The starting design is a nanobody (VHH) of 112 residues, directed at a glyoxalase/fosfomycin resistance/dioxygenase domain-containing protein from Verticillium. All structures and outcomes here are computational predictions, and no binding has been measured.

Target sequence, possibly one domain of the protein: MSTKPTFFINASTSSPEEAKVFYTALGFTPAEWCDVPTTKALILPAPNEKICLMIHAVDCFKKFIPPDATVADTAKTNETLLTIAVNSRDEVDALLAKAVAAGGKSDPYTMKDHGAEMGMYVRSFTDLDGHLWEAFFMDWQKTE

Starting design: EVQLVESGGGLVQAGGSLRLSCVASGITLSEFLNAWYRQPPGNERDWVATIFRTIPYYADSVKGRFTVSRDNAKNTLYLQMNSLEPEDTATYYCWDFINEIWGQGTLVTVSS

Here is the predicted structure of the unmutated complex.
């Protein structure tokens, strides 16, 4: 049985087409039922296939929020940090390498000793709009 | 039995209009994400329109001519098709994302 998204993240972008290229390079899968100039549906890569990123041009995103609300400028402000788990340290590093190769920024801030003593390996990146992501791996075998 | 049933297809002249209906039975339409697809004779199934929550999205080939809508009280998805062209000739299918089901299709033939 194929896995399908049950959790949808709606975010804004200055360019849905450039966002599609960026996230596809990270292994996200564009969904044909919403692949248009104003919005891209992008299913996260394994093991996170139940999550779909709906990334909208600003004018489209405004239709999802109250009429008097403004759309955040993620190049200048941050409201949300999206953190995903992966299966190894190598997968964390691979995702970061893909993000940089696609034009994102790796490690936009320094995270000194963040969870390392508990077996956590964490790195962060931004997409082309400044949306902030973290990828982490937790080595549960370090509990001894 | 759980199914989606399309209706409203038929023969229409170019420039005409048709309204397709997709009625769910045995289930409630998810009210979250529904779509219309079409399969032209001898071709693969193509995406036509999506309604995500309340926001519609359209393939370039139908934008400005087709309108997708949902009537939750009637458990029905609609596709209003205006300014029909011979290239719109196809069997039209509705799809419900959450329940993972397709309808059986309704044939639309647009004559020149």
């Amino acid at each position: 049985m194929s896995t399908k998204p049950t959790f949808f993240i709606n975010a804004s972008t200055s360019s849905p087409e450039e966002a599609k290229v960026f996230y596809t390079a990270l292994g996200f899968t564009p969904a044909e039922w919403c692949d248009v100039p104003t919005t891209k549906a992008l299913i996260l890569p394994a093991p996170n296939e139940k999550i779909c990123l709906m990334i909208h041009a600003v004018d489209c995103f405004k239709k999802f929020i109250p009429p008097d609300a403004t759309v955040a400028d993620t190049a200048k402000t941050n409201e949300t940090l999206l953190t995903i788990a992966v299966n190894s340290r190598d997968e964390v590093d691979a995702l970061l390498a893909k993000a940089v190769a696609a034009g994102g920024k790796s490690d936009p801030y320094t995270m000194k000793d963040h969870g390392a003593e508990m077996g956590m390996y964490v790195r962060s990146f931004t997409d082309l709009d400044g949306h902030l992501w973290e990828a982490f791996f937790m080595d549960w075998q370090k509990t001894e | 039995e759980v199914q989606l049933v399309e209706s409203g297809g038929g023969l229409v002249q170019a420039g005409g209009s048709l309204r397709l209906s997709c009625v769910a039975s045995g289930i409630t339409l998810s009210e979250f994400l529904n779509a219309w697809y079409r399969q032209p004779p001898g071709n693969e199934r193509d995406w036509v329109a999506t309604i995500f929550r309340t926001i519609p999205y359209y393939a370039d080939s139908v934008k400005g001519r087709f309108t997708v809508s949902r009537d939750n009280a009637k458990n029905t998805l609609y596709l209003q098709m205006n300014s029909l062209e011979p290239e719109d000739t196809a069997t039209y299918y509705c799809w419900d994302f959450i329940n993972e089901i397709w309808g059986q299709g309704t044939l639309v033939t647009v004559s020149s």

Residues are numbered sequentially along each chain, without an antibody numbering scheme. In CDR1, the binder's Phe32 and Leu33 lie against target Phe8, and Leu33 also meets target Trp33. That loop tryptophan is surrounded by the binder's Trp47, Thr50 and Trp95, while framework Tyr37 hydrogen-bonds to target Glu32 beside it.

In CDR2, Phe52, Arg53 and Ile55 gather around the target's helical Phe64, and Tyr57 covers target Cys34, Val36 and Thr39. In CDR3, Phe97, Ile98 and Glu100 meet target Lys4. Each mutant is compared with the reference, the best design up to that point.

## Mutant I55M

With I55M, the predicted association with the target deteriorates. The binder's Ile55 rests against Lys63 and Phe64 on the target helix, whereas the mutant cannot be placed reliably. Methionine is also hydrophobic, but it is longer and more flexible, so a compact, branched side chain may suit this surface better.

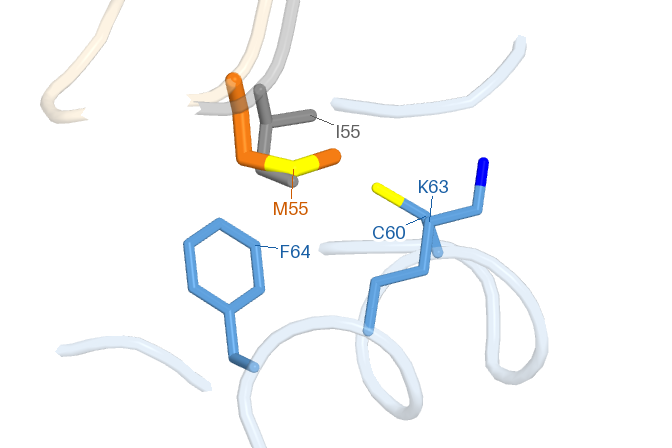
I55M beside target Cys60, Lys63 and Phe64, with the old side chain in gray, the new one in orange and target residues in blue. Throughout, dashed lines are the polar contacts of just the one model drawn; the description keeps to bonds found in a majority of the models.

## Mutant L33F

In the modelled complex, the L33F mutant binds far less favorably than the reference. The binder's Leu33 touches the rings of target Phe8 and Trp33. With phenylalanine there is no dependable pose to inspect, but a rigid ring may be too bulky for the space leucine fills.

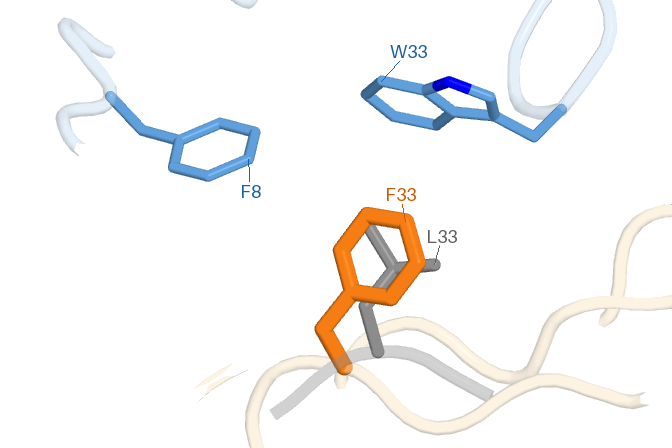
L33F with target Phe8 and Trp33.

## Mutant L33W, I55L

With L33W and I55L installed, the design is expected to be a much poorer binder. The changes affect the binder's contacts with target Phe8 and Trp33 and with target Lys63 and Phe64, respectively, and the resulting placement is uncertain. Tryptophan could crowd position 33, as suspected for phenylalanine, but its effect cannot be separated from that of the shifted branch at 55.

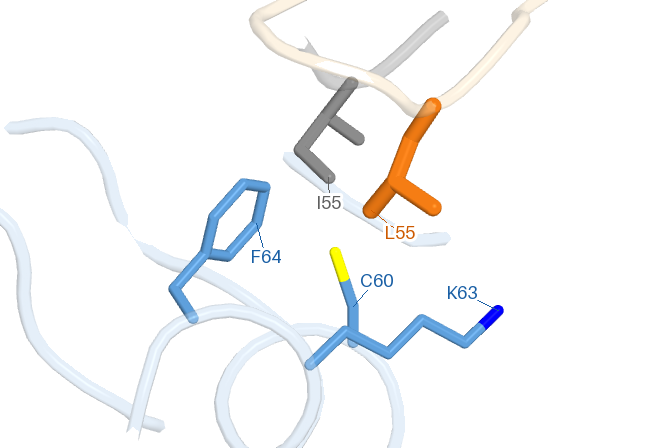
I55L near target Cys60, Lys63 and Phe64.

## Mutant E100D

E100D is predicted to enhance affinity. The binder's Glu100 lies against target Lys4, and Asp100 keeps that contact while adding a salt bridge. Both residues are acidic, so the gain probably comes from geometry, with the shorter side chain holding its carboxylate better placed for the lysine. This mutant becomes the reference.

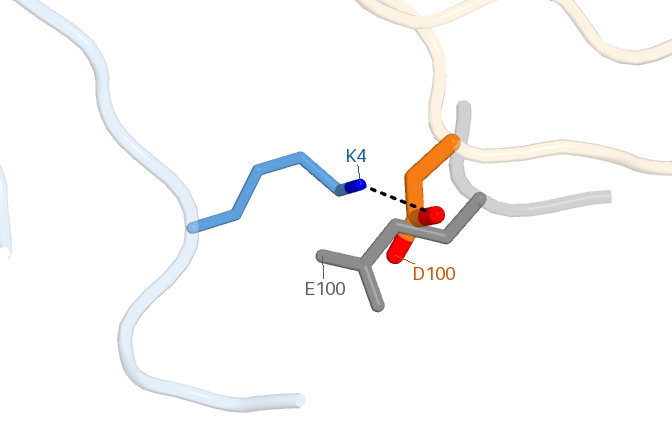
E100D next to target Lys4.

## Mutant T50S

Carrying T50S, the binder is impaired in predicted binding relative to the reference. Threonine and serine both hydrogen-bond to the backbone of target Trp33, so the contacts do not explain the loss. Threonine's extra methyl group may help fill the space or steady the hydroxyl.

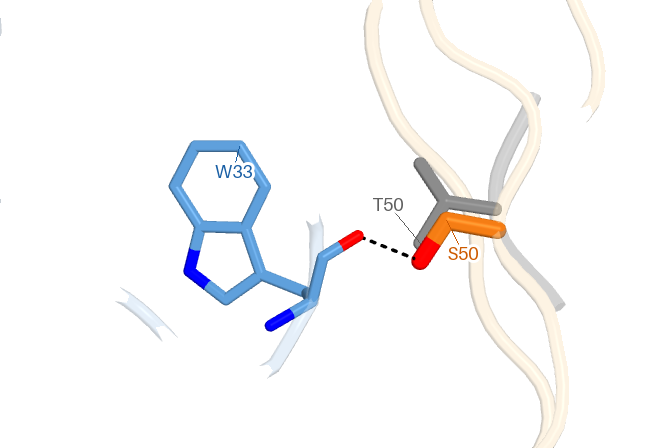
T50S beside target Trp33.

## Mutant F32Y

With F32Y, the computed association deteriorates sharply. The binder's Phe32 leans on target Phe8, and the tyrosine mutant has no well-defined pose. The only addition is a hydroxyl, which may lack room or a polar partner at this aromatic contact.

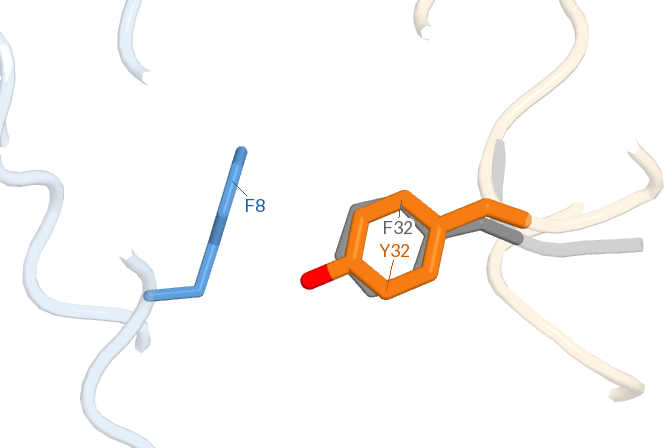
F32Y, overlaid on the earlier design's pose, with target Phe8.

## Mutant Y57S

The Y57S mutant is modelled as binding much less favorably than the reference. In the reference, the binder's Tyr57 spreads across target Cys34, Val36, Thr39 and Cys60 and hydrogen-bonds to Thr39. Serine retains a hydroxyl but has neither the reach nor the broad face of the ring, which may be why no reliable complex emerges.

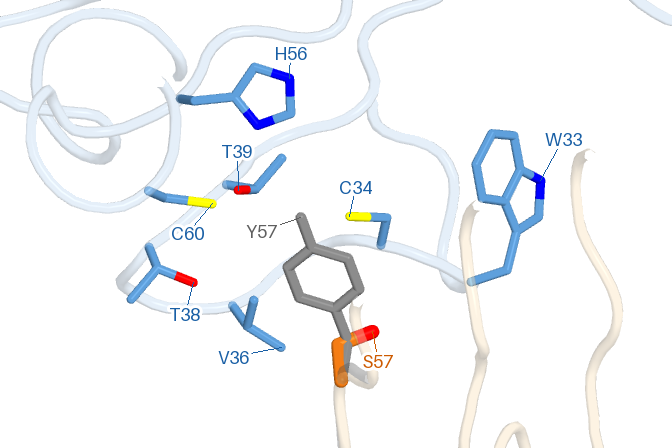
Y57S, overlaid on the earlier design's pose, among target residues including Cys34, Val36, Thr39 and Cys60.

## Mutant R53Y, D100E

With R53Y and D100E in place, the prediction is for a far weaker binder. The first change replaces the arginine lying against target Phe64, and the second reverses the change that brought the salt bridge to target Lys4. The pose is uncertain. Glutamate is already the less favored residue at 100, but this pair does not reveal how much each change costs.

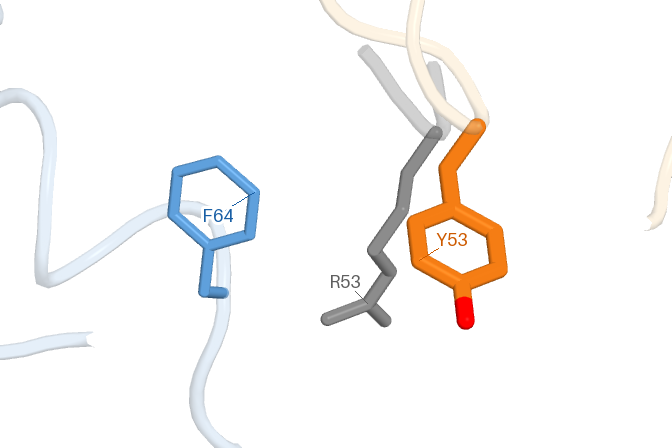
R53Y, overlaid on the earlier design's pose, near target Phe64.

## Mutant Y58R

Y58R is computed to lower affinity. The binder's residue 58 only grazes target Val36, whether it is tyrosine or arginine. Elsewhere, binder Phe52 gains contact with target His56, and binder Phe97 with target Trp33. These contacts do not account for the decline, and they show that touching more of the target need not improve a design.

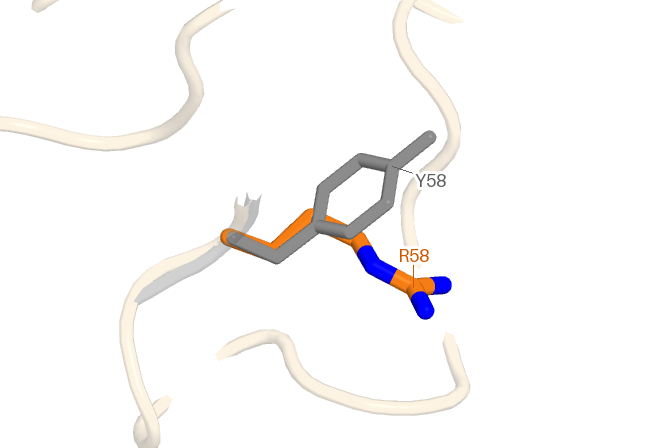
Y58R, with no target residue close enough to be drawn.

## Mutant F97H

Carrying F97H, the binder improves on the reference in predicted binding. The binder's Phe97 lies against target Lys4, Pro5 and Phe8. His97 stays against Phe8 and hydrogen-bonds to the backbone of Pro5, so a smaller, polar ring seems to suit this meeting of an aromatic side chain and an accessible loop backbone.

Other contacts appear too: binder Leu33 with target Phe8 and binder Thr50 with target Trp33, both also seen at the start, and binder Phe52 with target Asn10. F97H joins E100D in the reference.

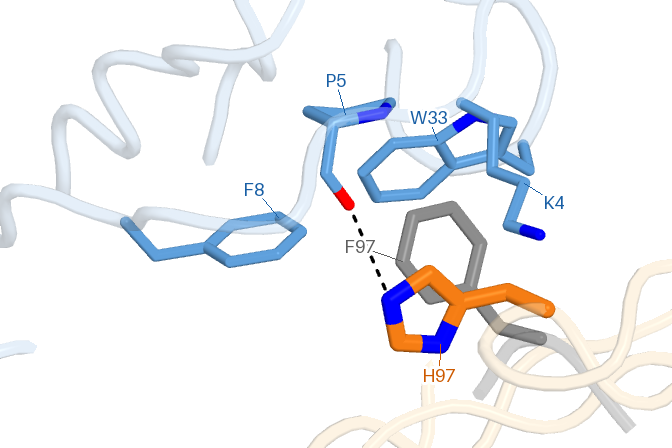
F97H with target Lys4, Pro5, Phe8 and Trp33.

## Mutant F32P, L33W

With F32P and L33W, the modelled association worsens greatly. Both original CDR1 residues touch target Phe8, and the mutant cannot be positioned with confidence. Proline removes an aromatic ring and constrains the backbone, while tryptophan adds bulk next door. Either change, or both, could be responsible.

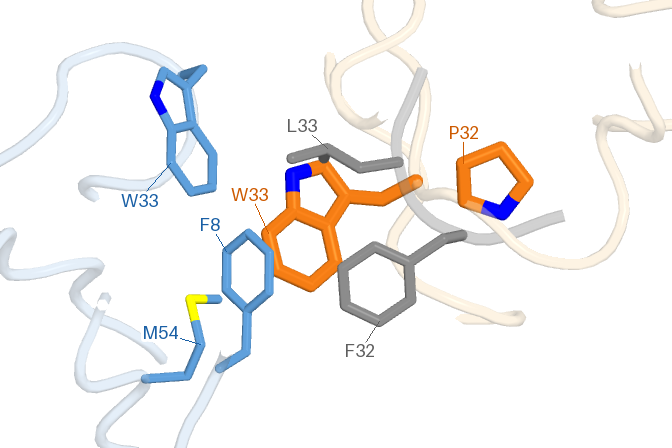
F32P and L33W near target Phe8, Trp33 and Met54.

## Mutant T50Y

In the prediction, the T50Y mutant binds far less favorably than the reference. The binder's Thr50 sits against target Trp33, close enough to hydrogen-bond to its backbone. The mutant yields no trustworthy pose, plausibly because tyrosine needs much more room and carries its hydroxyl too far out to make the same bond.

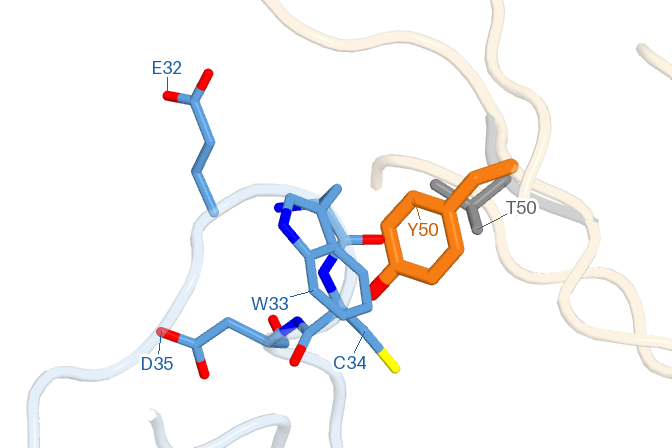
T50Y, overlaid on the earlier design's pose, beside target Glu32, Trp33, Cys34 and Asp35.

## Mutant Y57M

With Y57M installed, the design is expected to be a markedly inferior binder. Methionine still touches target Cys34, Val36 and Thr39, but loses tyrosine's contact with Cys60 and its hydrogen bond to Thr39. Binder Leu33 also parts from target Phe8, and binder Phe52 from target Asn10. A flexible chain may brace the interface less well than a flat ring.

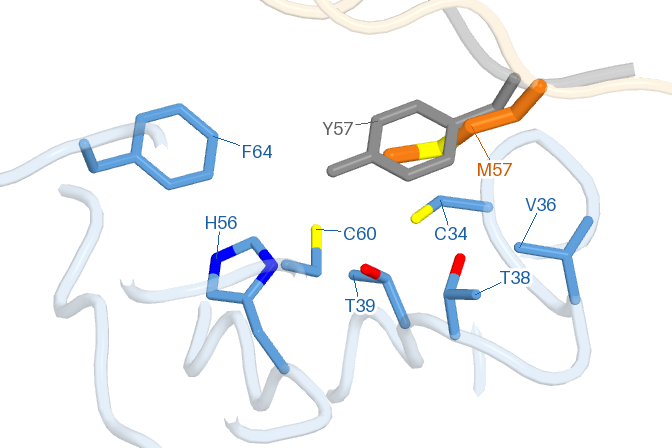
Y57M among target residues including Cys34, Val36, Thr39 and Cys60.

## Mutant F52W

F52W is predicted to reduce affinity. The binder's Phe52 touches target Phe8, Asn10, Met54 and Phe64, and tryptophan trades the Phe8 contact for one with His56. Binder Leu33 and His97 also lose target Phe8, and binder Tyr57 loses its hydrogen bond to target Thr39. The wider double ring appears to disturb the fit around Phe8.

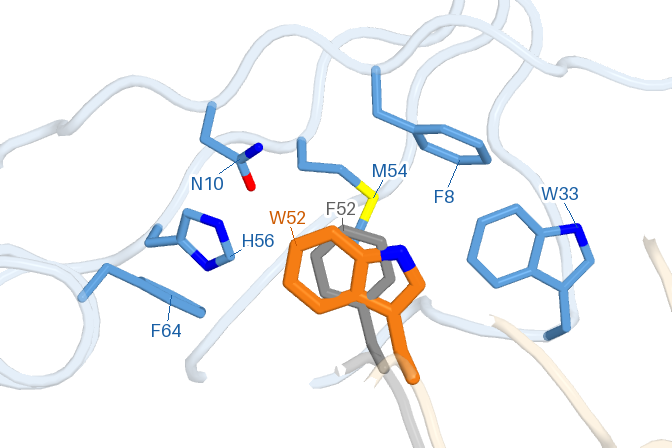
F52W with target Phe8, Asn10, Trp33, Met54, His56 and Phe64.

## Mutant F52Y, Y57F

Carrying F52Y and Y57F, the binder is improved in computed binding over the reference. Binder Tyr52 keeps phenylalanine's contacts with target Phe8, Asn10, Met54 and Phe64 and adds a hydrogen bond to Asn10. Binder Phe57 remains against target Cys34, Thr39 and Cys60, giving up the Val36 contact and the hydrogen bond to Thr39.

The bond to Asn10 is a plausible source of the gain, although neither change is tested alone. In this pairing at least, the ring at 57 serves without its hydroxyl. Both changes enter the reference.

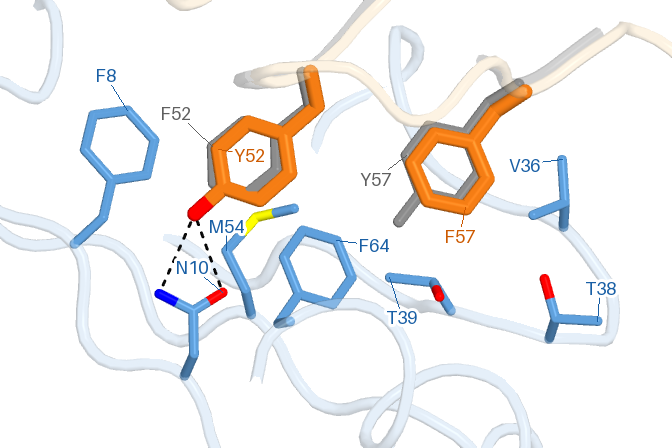
F52Y and Y57F with target residues including Phe8, Asn10, Thr39, Met54 and Phe64.

## Mutant T50D

With T50D, the predicted association falls off steeply. Aspartate only brushes target Trp33 and lacks threonine's hydrogen bond to its backbone, and binder Leu33 loses contact with target Phe8. A carboxylate cannot normally donate a hydrogen bond as a hydroxyl does, and its charge is probably costly to shelter beside a tryptophan.

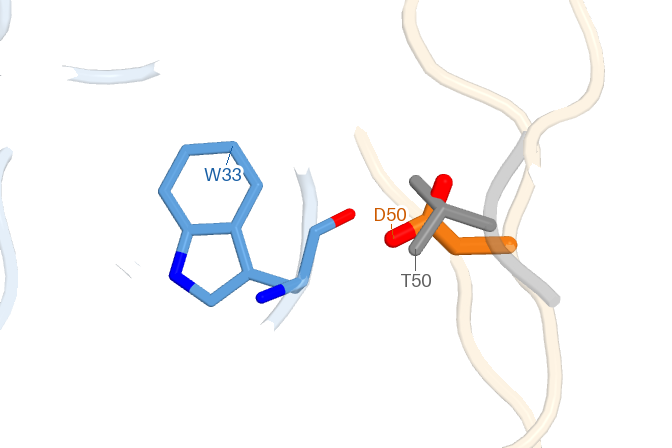
T50D beside target Trp33.

## Mutant L33A

In the modelled complex, the L33A mutant binds much less favorably than the reference. Alanine still touches target Trp33 but, unlike leucine, does not reach target Phe8. Since phenylalanine also fares badly here, the position seems to need a side chain large enough to span both rings without crowding them.

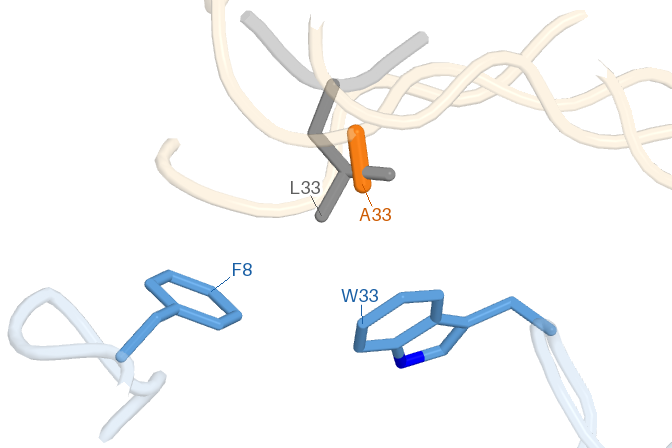
L33A with target Phe8 and Trp33.

## Mutant R53Y

With R53Y installed alone, the design is predicted to be a far poorer binder. The binder's Arg53 lies against target Phe64, and the mutant has no dependable pose. The change is thus damaging in this reference even with Asp100 retained. Arginine's flexible, positively charged side chain may settle against the ring in a way that tyrosine cannot.

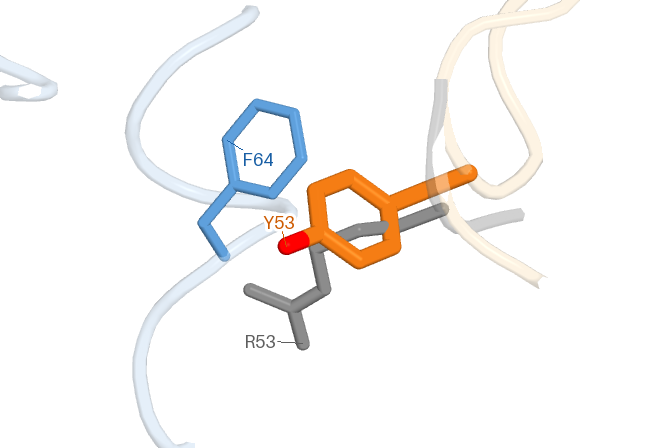
R53Y, overlaid on the earlier design's pose, near target Phe64.

## What the target favors

The best design carries F52Y, Y57F, F97H and E100D. It is predicted to bind far better than the starting design, and its interface is modelled with confidence.

Final design: EVQLVESGGGLVQAGGSLRLSCVASGITLSEFLNAWYRQPPGNERDWVATIYRTIPFYADSVKGRFTVSRDNAKNTLYLQMNSLEPEDTATYYCWDHINDIWGQGTLVTVSS

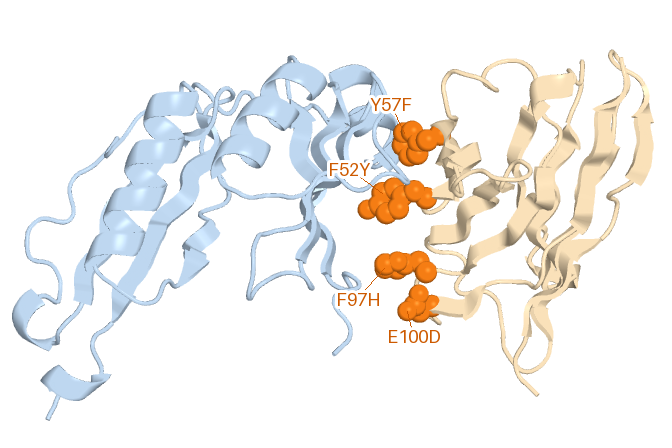
The whole final complex, with the target in pale blue, the binder in pale orange and side chains that differ from the start as orange spheres.

The predictions favor a close fit around the target's aromatic residues Phe8, Trp33 and Phe64. On the binder, this means phenylalanine at 32, a medium-sized aliphatic leucine at 33, and a small, neutral threonine at 50 to hydrogen-bond to the target backbone. Arg53 and Ile55 remain the preferred partners for the target helix. Binder Tyr37, Trp47, Trp95 and Ile98 also contribute contacts, but are not varied.

Single aromatic rings are favored at binder positions 52 and 57, with the best pairing being a tyrosine that bonds to target Asn10 and a phenylalanine covering target Cys34, Thr39 and Cys60. In CDR3, the predictions prefer histidine at 97, bonded to the backbone of target Pro5, and aspartate at 100 beside target Lys4. The aspartate still touches that lysine in the final model, although the salt bridge is no longer seen.

The predictions disfavor larger rings at binder positions 33, 50 and 52, trimming 33 or 50, and a negative charge at 50. They also argue against serine or methionine at 57, tyrosine at 32 or 53, methionine at 55 and arginine at 58. What they favor is modest reshaping that preserves the hydrophobic fit and places a polar group where the target offers a partner.